Tuning a nanobody against the transcription antitermination protein NusB

The target, NusB from Chlamydiota: MAIPQQKMRELVFQMLYSHDVGHVNETDMVAFLMAELSVTRQAVKQAQERVRQLLTHQTEIDALITQNTSSYEFDRIHSVERNVLRLGVFELLYDDAIPPKVAIAEALRLAKKFGSPESVSFVNAIIDGIYQKSAPKQQPD

The starting nanobody: QLQLVESGGGLVQAGGSMRLSCAASRNPFFVEQGWHRQAPGKQRELVAKIINEVTFYADSVKGRFTISRDNTKNTVYLQMNSLKVEDTAVYYCAATLLRTRITYWGQGTQVTVSS

Predicted structure:
């Protein structure tokens, strides 16, 4: 019944990617994902709810990603990298059930699975940068 | 509990400048900090916020107001330039713990812009 967290992440990533590249027919997307990933409709509905939660923070997430790129405009980031980062930053900053190091490791796994070797380095640099700025240095008392 | 204390409000002439400060009792992880304001008879509205080093502003204050943070003092500032009568409001400091969505508020400080 419940799918593994890694498979749920892949489902969420695929939805984000599909939305981003302009594949917007929800019925067709749902049917495709169920068949392609061998998941139930319930699992797809769970992933859709998680996408909805992520999108409530999209303005902040996209701005954080952009701030941590050297010279890229957000729209010039490859769609795989952009959507891996959206999910990774969402888990890192906005989901207290997911340890920060797990969010980072899973973003790198997705970048490796769906991107190029350059994608892993790019995603790592950005998500680690966001993590370091979010966890302020311990100060002496 | 996180405590926030505003300072720096008061009376200023239109066209003038003022800096608000918001001191926090501790330096929490994964925080969004910012300023809201409430004019008489109006709903409280976001003025500016900062997450890490990324800043966001209401359209009505862009180019005139600057939010900044001094991590060594656990203090967030709102620099307000080119003040207008419509900026008159009680200004509230806010801090939201991103992972829990709990928001802490300061007591508010009055800013009055006279013509």
């Amino acid at each position: 019944m419940a799918i593994p967290q890694q498979k749920m992440r892949e489902l969420v990533f695929q939805m984000l990617y599909s939305h981003d590249v302009g594949h917007v027919n929800e019925t067709d997307m749902v049917a495709f994902l169920m068949a392609e990933l061998s998941v139930t409709r319930q699992a797809v509905k769970q992933a859709q709810e998680r996408v909805r939660q992520l999108l409530t923070h999209q303005t902040e997430i996209d701005a954080l990603i952009t701030q941590n790129t050297s010279s890229y405009e957000f729209d010039r980031i490859h769609s795989v990298e952009r959507n891996v980062l959206r999910l990774g930053v969402f888990e890192l900053l906005y989901d207290d059930a997911i340890p920060p190091k797990v969010a980072i490791a899973e973003a790198l796994r997705l970048a490796k699975k769906f991107g190029s070797p350059e994608s892993v380095s790019f995603v790592n640099a950005i998500i680690d940068g966001i993590y370091q700025k979010s966890a302020p240095k311990q100060q002496p008392d | 509990q996180l405590q926030l204390v505003e300072s720096g409000g008061g009376l200023v002439q239109a066209g003038g400048s003022m800096r608000l400060s918001c001191a926090a009792s501790r330096n929490p992880f994964f925080v969004e900090q910012g300023w809201h304001r409430q004019a008489p008879g109006k709903q409280r509205e976001l003025v500016a916020k900062i997450i890490n080093e990324v800043t966001f502003y209401a359209d009505s204050v862009k180019g005139r107001f600057t939010i900044s943070r001094d991590n060594t003092k656990n203090t967030v500032y709102l620099q307000m330039n080119s003040l207008k009568v419509e900026d008159t409001a009680v200004y509230y400091c806010a801090a939201t713990l991103l992972r829990t969505r709990i928001t802490y508020w300061g007591q508010g400080t009055q800013v009055t812009v006279s013509s």

Residues are numbered sequentially along each chain, without an antibody numbering scheme. Every structure and binding outcome here is computed, and none has been checked by experiment.

The site spans several target helices and adjoining loops. In the binder's CDR1, Phe30 lies among the target's Leu93, Pro100, Tyr131 and Ser134. CDR2 covers the helix carrying Glu60, Ala63 and Leu64 and reaches across to Lys133. In CDR3, Arg99 meets the target loop around Asp96. Each variant is made from, and compared with, the best design so far, called the parent sequence.

If F29Y, N52H and F56I go into the binder, is the modelled complex more or less stable? Less stable. In the parent sequence, Phe29 rests on the target's Pro136, Asn52 hydrogen bonds to its Ser134, and Phe56 covers its Thr59, Glu60 and Ala63. The variant cannot be placed reliably, so its contacts are unknown, but histidine may miss the hydrogen bond and isoleucine may cover less of the helix.

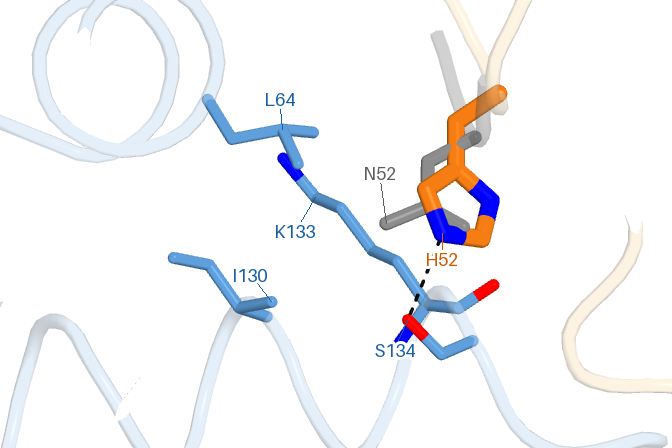
N52H beside the target's Leu64, Lys133 and Ser134, with the old side chain gray, the new one orange and target residues blue. Dashes in these pictures mark polar contacts in a single prediction; the description keeps to bonds found in a majority of the models.

Is the variant with I51L, V54P and R101K expected to keep, gain or lose binding? It likely loses binding, and no dependable pose emerges. The binder's Ile51 and Val54 both sit against the target's Leu64, while Arg101 only grazes the target's His57. Proline restricts the backbone and could distort CDR2, although its effect is not isolated here.

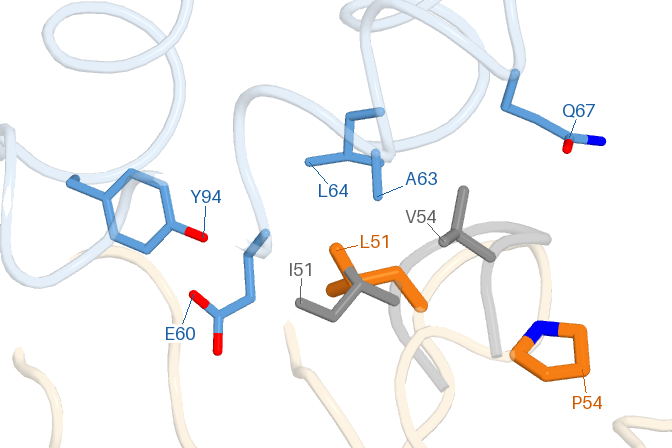
I51L and V54P laid onto the parent's pose, near the target's Glu60, Ala63, Leu64 and Gln67.

Is the variant with I51V, L98F and R101K predicted to bind less well than the parent sequence? Yes, less well. Valine would shorten a side chain that meets the target's Glu60 and Leu64, and phenylalanine would add bulk where Leu98 meets the target's Tyr94. Either might spoil the fit, but the new arrangement is too uncertain to tell.

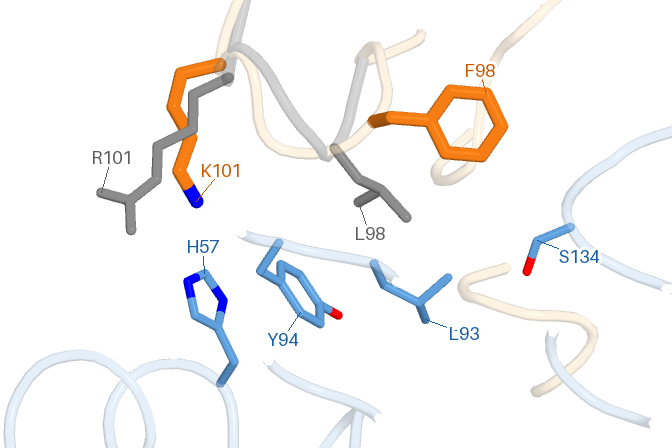
L98F and R101K laid onto the parent's pose, near the target's His57, Leu93 and Tyr94.

What impact do V54L and R99M have on predicted binding strength? It decreases. The binder's Arg99 hydrogen bonds to the target backbone at Leu92, Asp95 and Ile98, which a methionine side chain cannot do. Leucine may also be too long for Val54's place against the target helix. Both explanations are inferences, since the variant has no trustworthy pose.

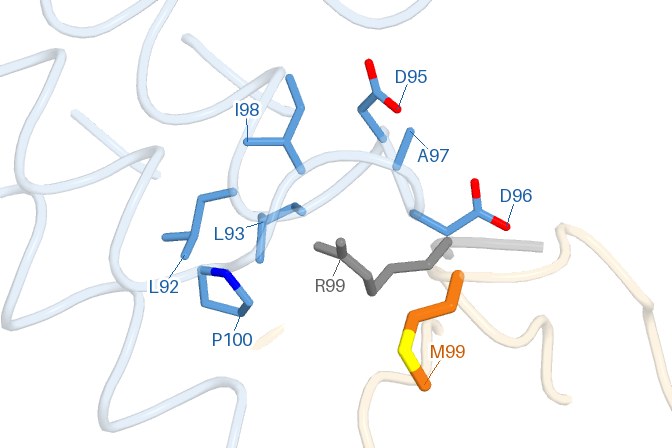
R99M laid onto the parent's pose, near the target's Leu92, Asp95, Asp96 and Ile98.

Would F29M and K49R tighten or loosen the modelled grip on the target? They loosen it, leaving the binder's position unclear. Methionine removes the ring that lies on the target's Pro136. Arginine keeps the charge that Lys49 uses in a salt bridge with the target's Glu60, so the original contacts offer no firm explanation.

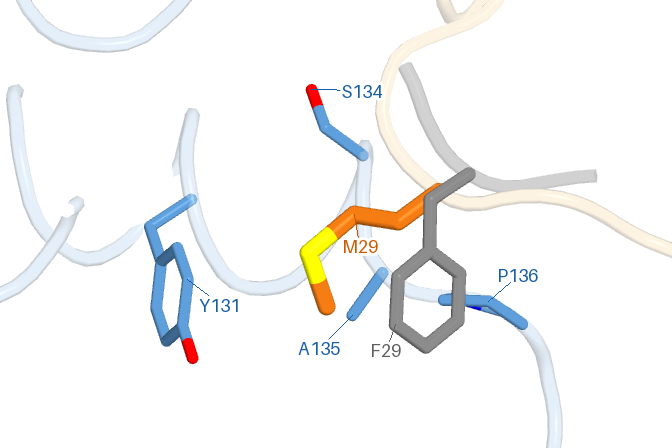
F29M beside the target's Tyr131, Ser134, Ala135 and Pro136.

With N27I, F30W and I51M in the binder, is the computed complex more or less stable? Less stable, with no reliable placement. Asn27 has no steady partner on the target, whereas Phe30 is well surrounded and forms a backbone hydrogen bond with the target's Ser134. Tryptophan may be too large there, and flexible methionine may fit the helix less neatly than Ile51.

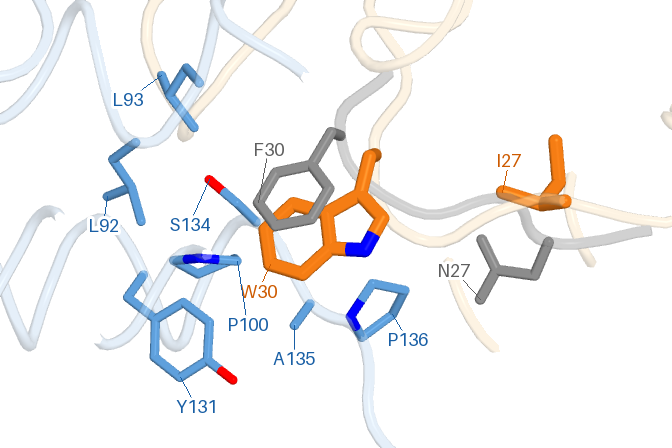
F30W and N27I laid onto the parent's pose, near the target's Leu93, Pro100, Tyr131 and Ser134.

Should we expect the variant with K49N and T100H to keep, gain or lose binding? It is likely to lose binding. Short, neutral asparagine cannot reproduce the salt bridge to the target's Glu60, and histidine adds bulk where the binder's Thr100 just brushes the target's Asp96. The lost charge is a plausible cause, though the new contacts remain unresolved.

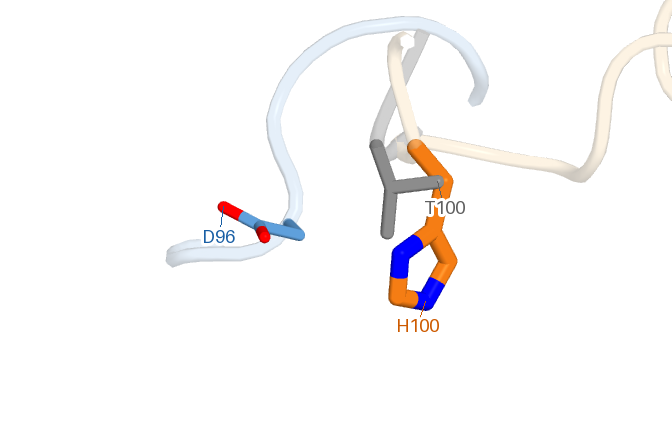
T100H laid onto the parent's pose, near the target's Asp96.

Does the variant with N27W, F56N and L98F bind less well than the parent sequence in the prediction? Yes, it does. The binder's Phe56 spreads a broad nonpolar face over the target helix, and asparagine offers little such surface. Without a credible pose, the larger side chains at binder positions 27 and 98 remain suspects too.

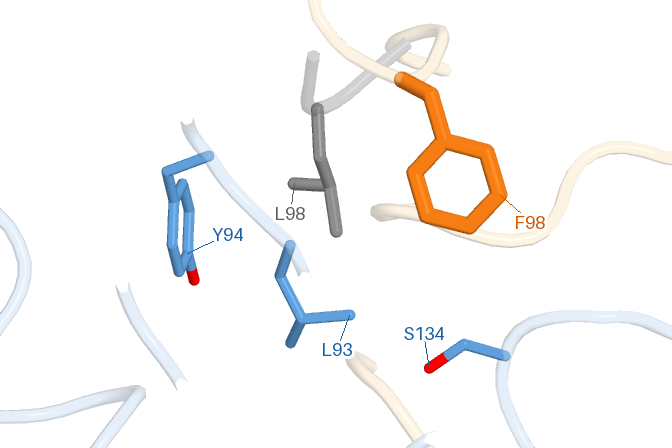
L98F laid onto the parent's pose, near the target's Leu93, Tyr94 and Ser134.

How do F30N and R99Y affect computed binding strength? It falls, and the binder finds no convincing position. Asparagine would put a small polar group in Phe30's largely nonpolar surroundings. Tyrosine lacks the guanidinium group that lets arginine donate hydrogen bonds in several directions to the target backbone.

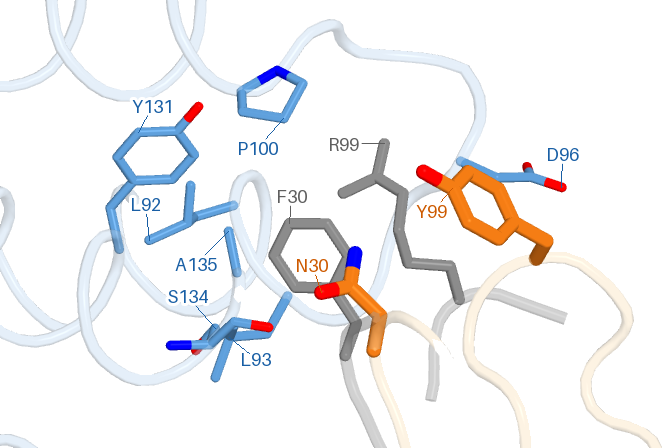
R99Y and F30N laid onto the parent's pose, near the target's Leu93, Asp96, Pro100 and Tyr131.

Would F29L, V54L and R99T tighten or loosen the predicted grip? They loosen it. Threonine can hydrogen bond, but is probably too short to reach the target loop as Arg99 does. The pose is uncertain, and V54L again accompanies a mutation of Arg99, so neither its effect nor that of F29L can be separated.

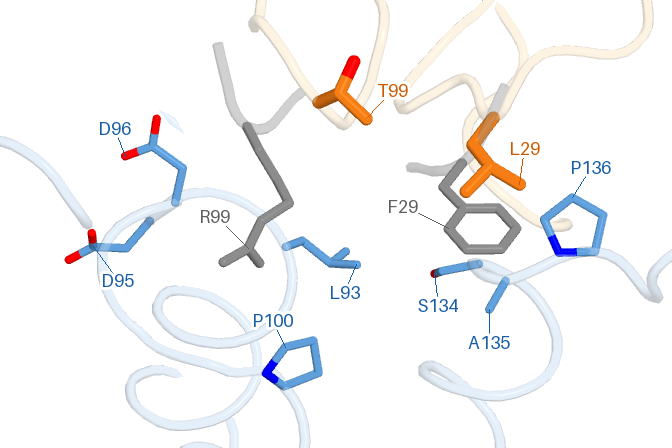
R99T and F29L laid onto the parent's pose, near the target's Asp95, Asp96, Ala135 and Pro136.

If the binder takes F30H and R99I, is the modelled complex more or less stable? Less stable, and its geometry is in doubt. Histidine keeps a ring but is more polar than phenylalanine, which may suit the target's Leu93 and Pro100 poorly. Isoleucine's side chain offers the target backbone no hydrogen bonds.

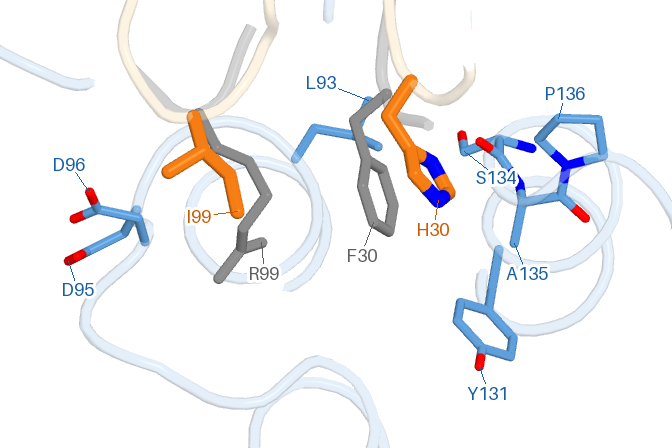
R99I and F30H laid onto the parent's pose, near the target's Leu93, Asp96, Tyr131 and Ser134.

Is the variant with F30I, F56Y and L98F expected to keep, gain or lose binding? It probably loses binding. These binder positions stay largely hydrophobic, which suggests that shape matters as well: a flat ring becomes a branched chain, another ring gains a hydroxyl, and leucine becomes aromatic. No reliable structure shows which change is costly.

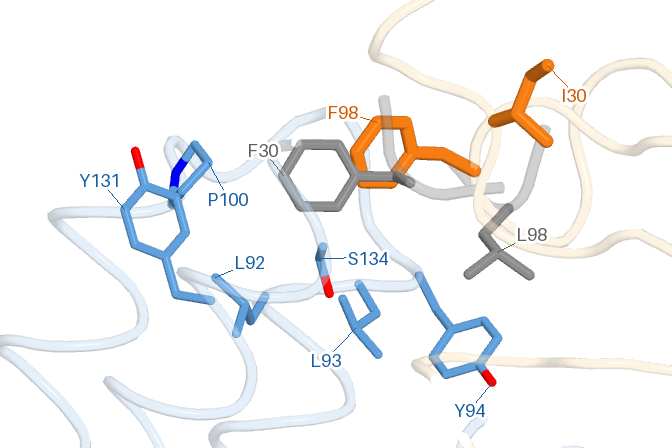
F30I and L98F laid onto the parent's pose, near the target's Leu93, Tyr94, Pro100 and Tyr131.

Is the variant with F30S, R99H and R101Q predicted to bind less well than the parent sequence? Yes, and it has no settled pose. Serine would leave most of Phe30's space empty, while histidine lacks Arg99's reach and is mostly uncharged. These losses plausibly outweigh any change at Arg101's faint contact with the target's His57.

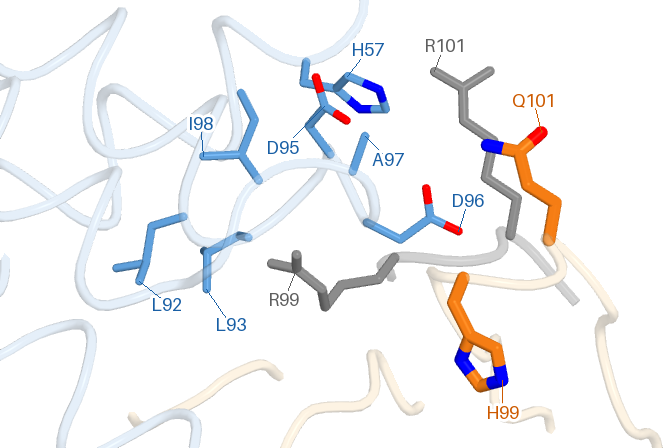
R99H and R101Q laid onto the parent's pose, near the target's His57, Leu92, Asp95 and Asp96.

What impact do E53D and R101G have on predicted binding strength? It increases greatly, and this variant becomes the parent sequence. The binder's Asp53 keeps the salt bridge that Glu53 makes with the target's Lys133, and now lies against the target's Gln67. Gly101 makes no steady contact. The shorter acid may fit better, or glycine may help CDR3 settle by removing a long, little-used side chain. The gain belongs to the pair.

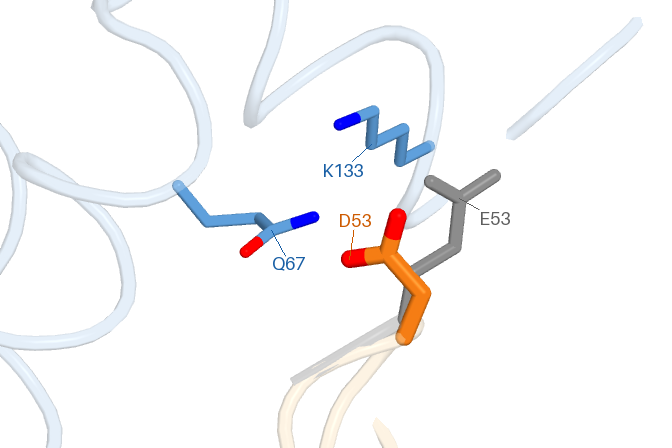
E53D beside the target's Gln67 and Lys133.

Would I51K and N52D tighten or loosen the computed grip? They loosen it sharply, and the binder can no longer be placed with confidence. Its Ile51 and Asn52 both touch the target's Leu64. The target's Glu60 and Lys133 might seem good partners for the new charges, but burying charge beside a leucine probably costs more than such pairing returns.

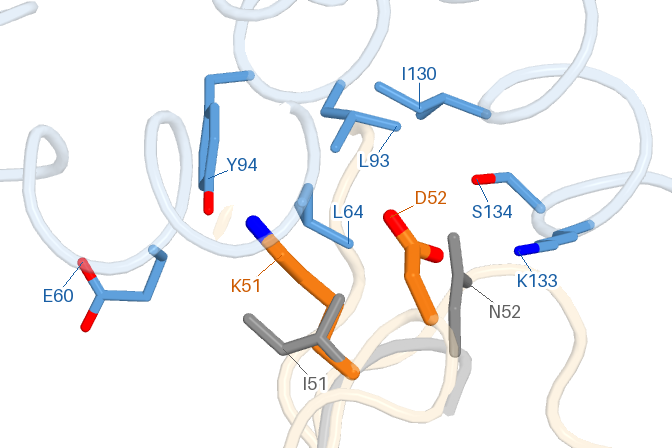
N52D and I51K laid onto the parent's pose, near the target's Glu60, Leu64, Lys133 and Ser134.

If F29G, I51L and N52I go into the binder, is the modelled complex more or less stable? More stable, so all three pass into the parent sequence. Ile52 gives up the hydrogen bond to the target's Ser134 but presses against that residue and Leu93, as well as Leu64 and Lys133. Leu51 keeps Ile51's partners. Gly29 only skims the target where Phe29 had come to rest on Ala135.

Elsewhere, the binder's Phe30 reaches the target's Pro136 and Asp53 hydrogen bonds to the target's Asn68, while Lys49 and Phe56 lose their close fit against the target's Glu60 and Thr59, respectively. Extra nonpolar contact or a freer CDR1 could explain the gain.

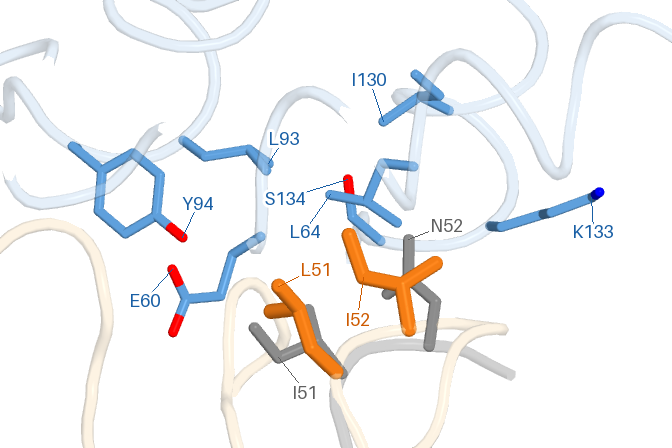
N52I and I51L beside the target's Glu60, Leu64, Leu93, Lys133 and Ser134.

Should the variant with G29A, Q33Y and T103I be expected to keep, gain or lose binding? It likely keeps about the same binding, and the parent sequence stays as it is. Ala29 settles against the target's Ala135 and Pro136, while Phe30 loses touch with that proline, perhaps an even trade. The binder's Glu32 also no longer sits near the target's like-charged Glu60. Neither Tyr33 nor Ile103 steadily touches the target.

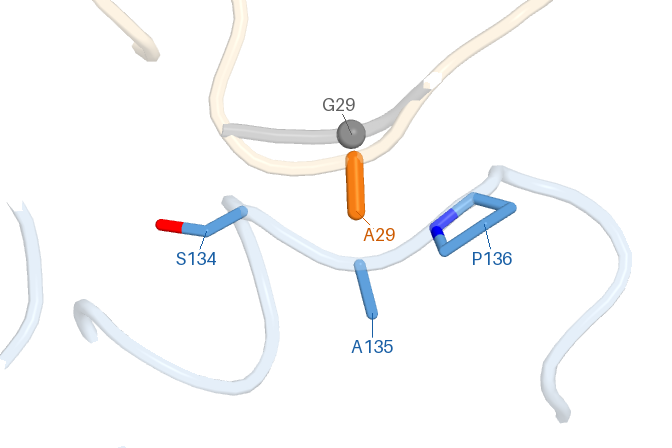
G29A beside the target's Ser134, Ala135 and Pro136.

Is the variant with Q33Y, L51I and I52N predicted to bind less well than the parent sequence? No, it is predicted to bind better, and these mutations are kept. Binder positions 51 and 52 return to their starting residues, restoring Asn52's hydrogen bond to the target's Ser134. Lys49 and Phe56 regain their fit on the helix, and Arg99 adds a backbone hydrogen bond with the target's Asp96, although Asp53 loses its bond to the target's Asn68. Tyr33 has no steady contact, so any contribution from it is probably indirect.

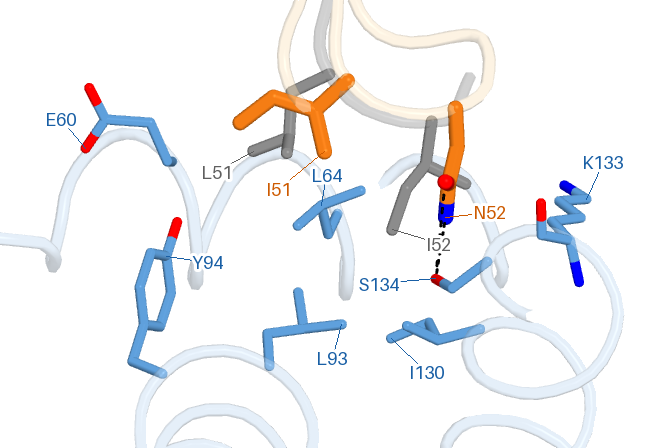
I52N and L51I beside the target's Glu60, Leu64, Lys133 and Ser134.

This variant is the best overall: QLQLVESGGGLVQAGGSMRLSCAASRNPGFVEYGWHRQAPGKQRELVAKIINDVTFYADSVKGRFTISRDNTKNTVYLQMNSLKVEDTAVYYCAATLLRTGITYWGQGTQVTVSS

It differs from the start by F29G, Q33Y, E53D and R101G, and is predicted to bind far better, with a confidently modelled interface.

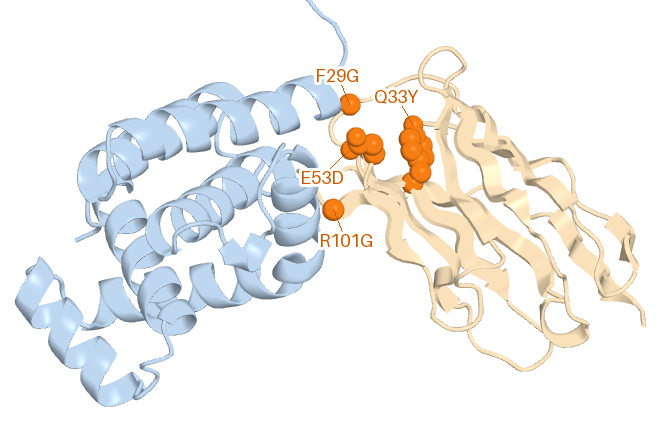
The whole final complex, with the target pale blue, the binder pale orange and side chains that differ from the start as orange spheres.

What does this target want from a binder? The predictions favor phenylalanine at binder position 30, among the target's Leu93, Pro100 and Tyr131, and arginine at 99, bonding to the target backbone around Asp95. Beside it, the binder's Leu98 meets the target's Leu93 and Tyr94, and Thr100 meets Asp96. Along the target's Leu64 helix, they favor the binder's nonpolar Ile51, Val54 and Phe56, flanked by matching charges: Lys49 for the target's Glu60 and Asp53 for its Lys133. Binder position 52 suits a neutral residue, with hydrogen-bonding asparagine in the best design and isoleucine also workable. Positions 29 and 101 need no large side chain.

The predictions disfavor variants that put charges at binder positions 51 and 52 together, place proline at 54, or replace Phe30, Lys49, Phe56, Leu98 or Arg99. Because every mutation is tried alongside others, these preferences describe combinations more surely than any single residue.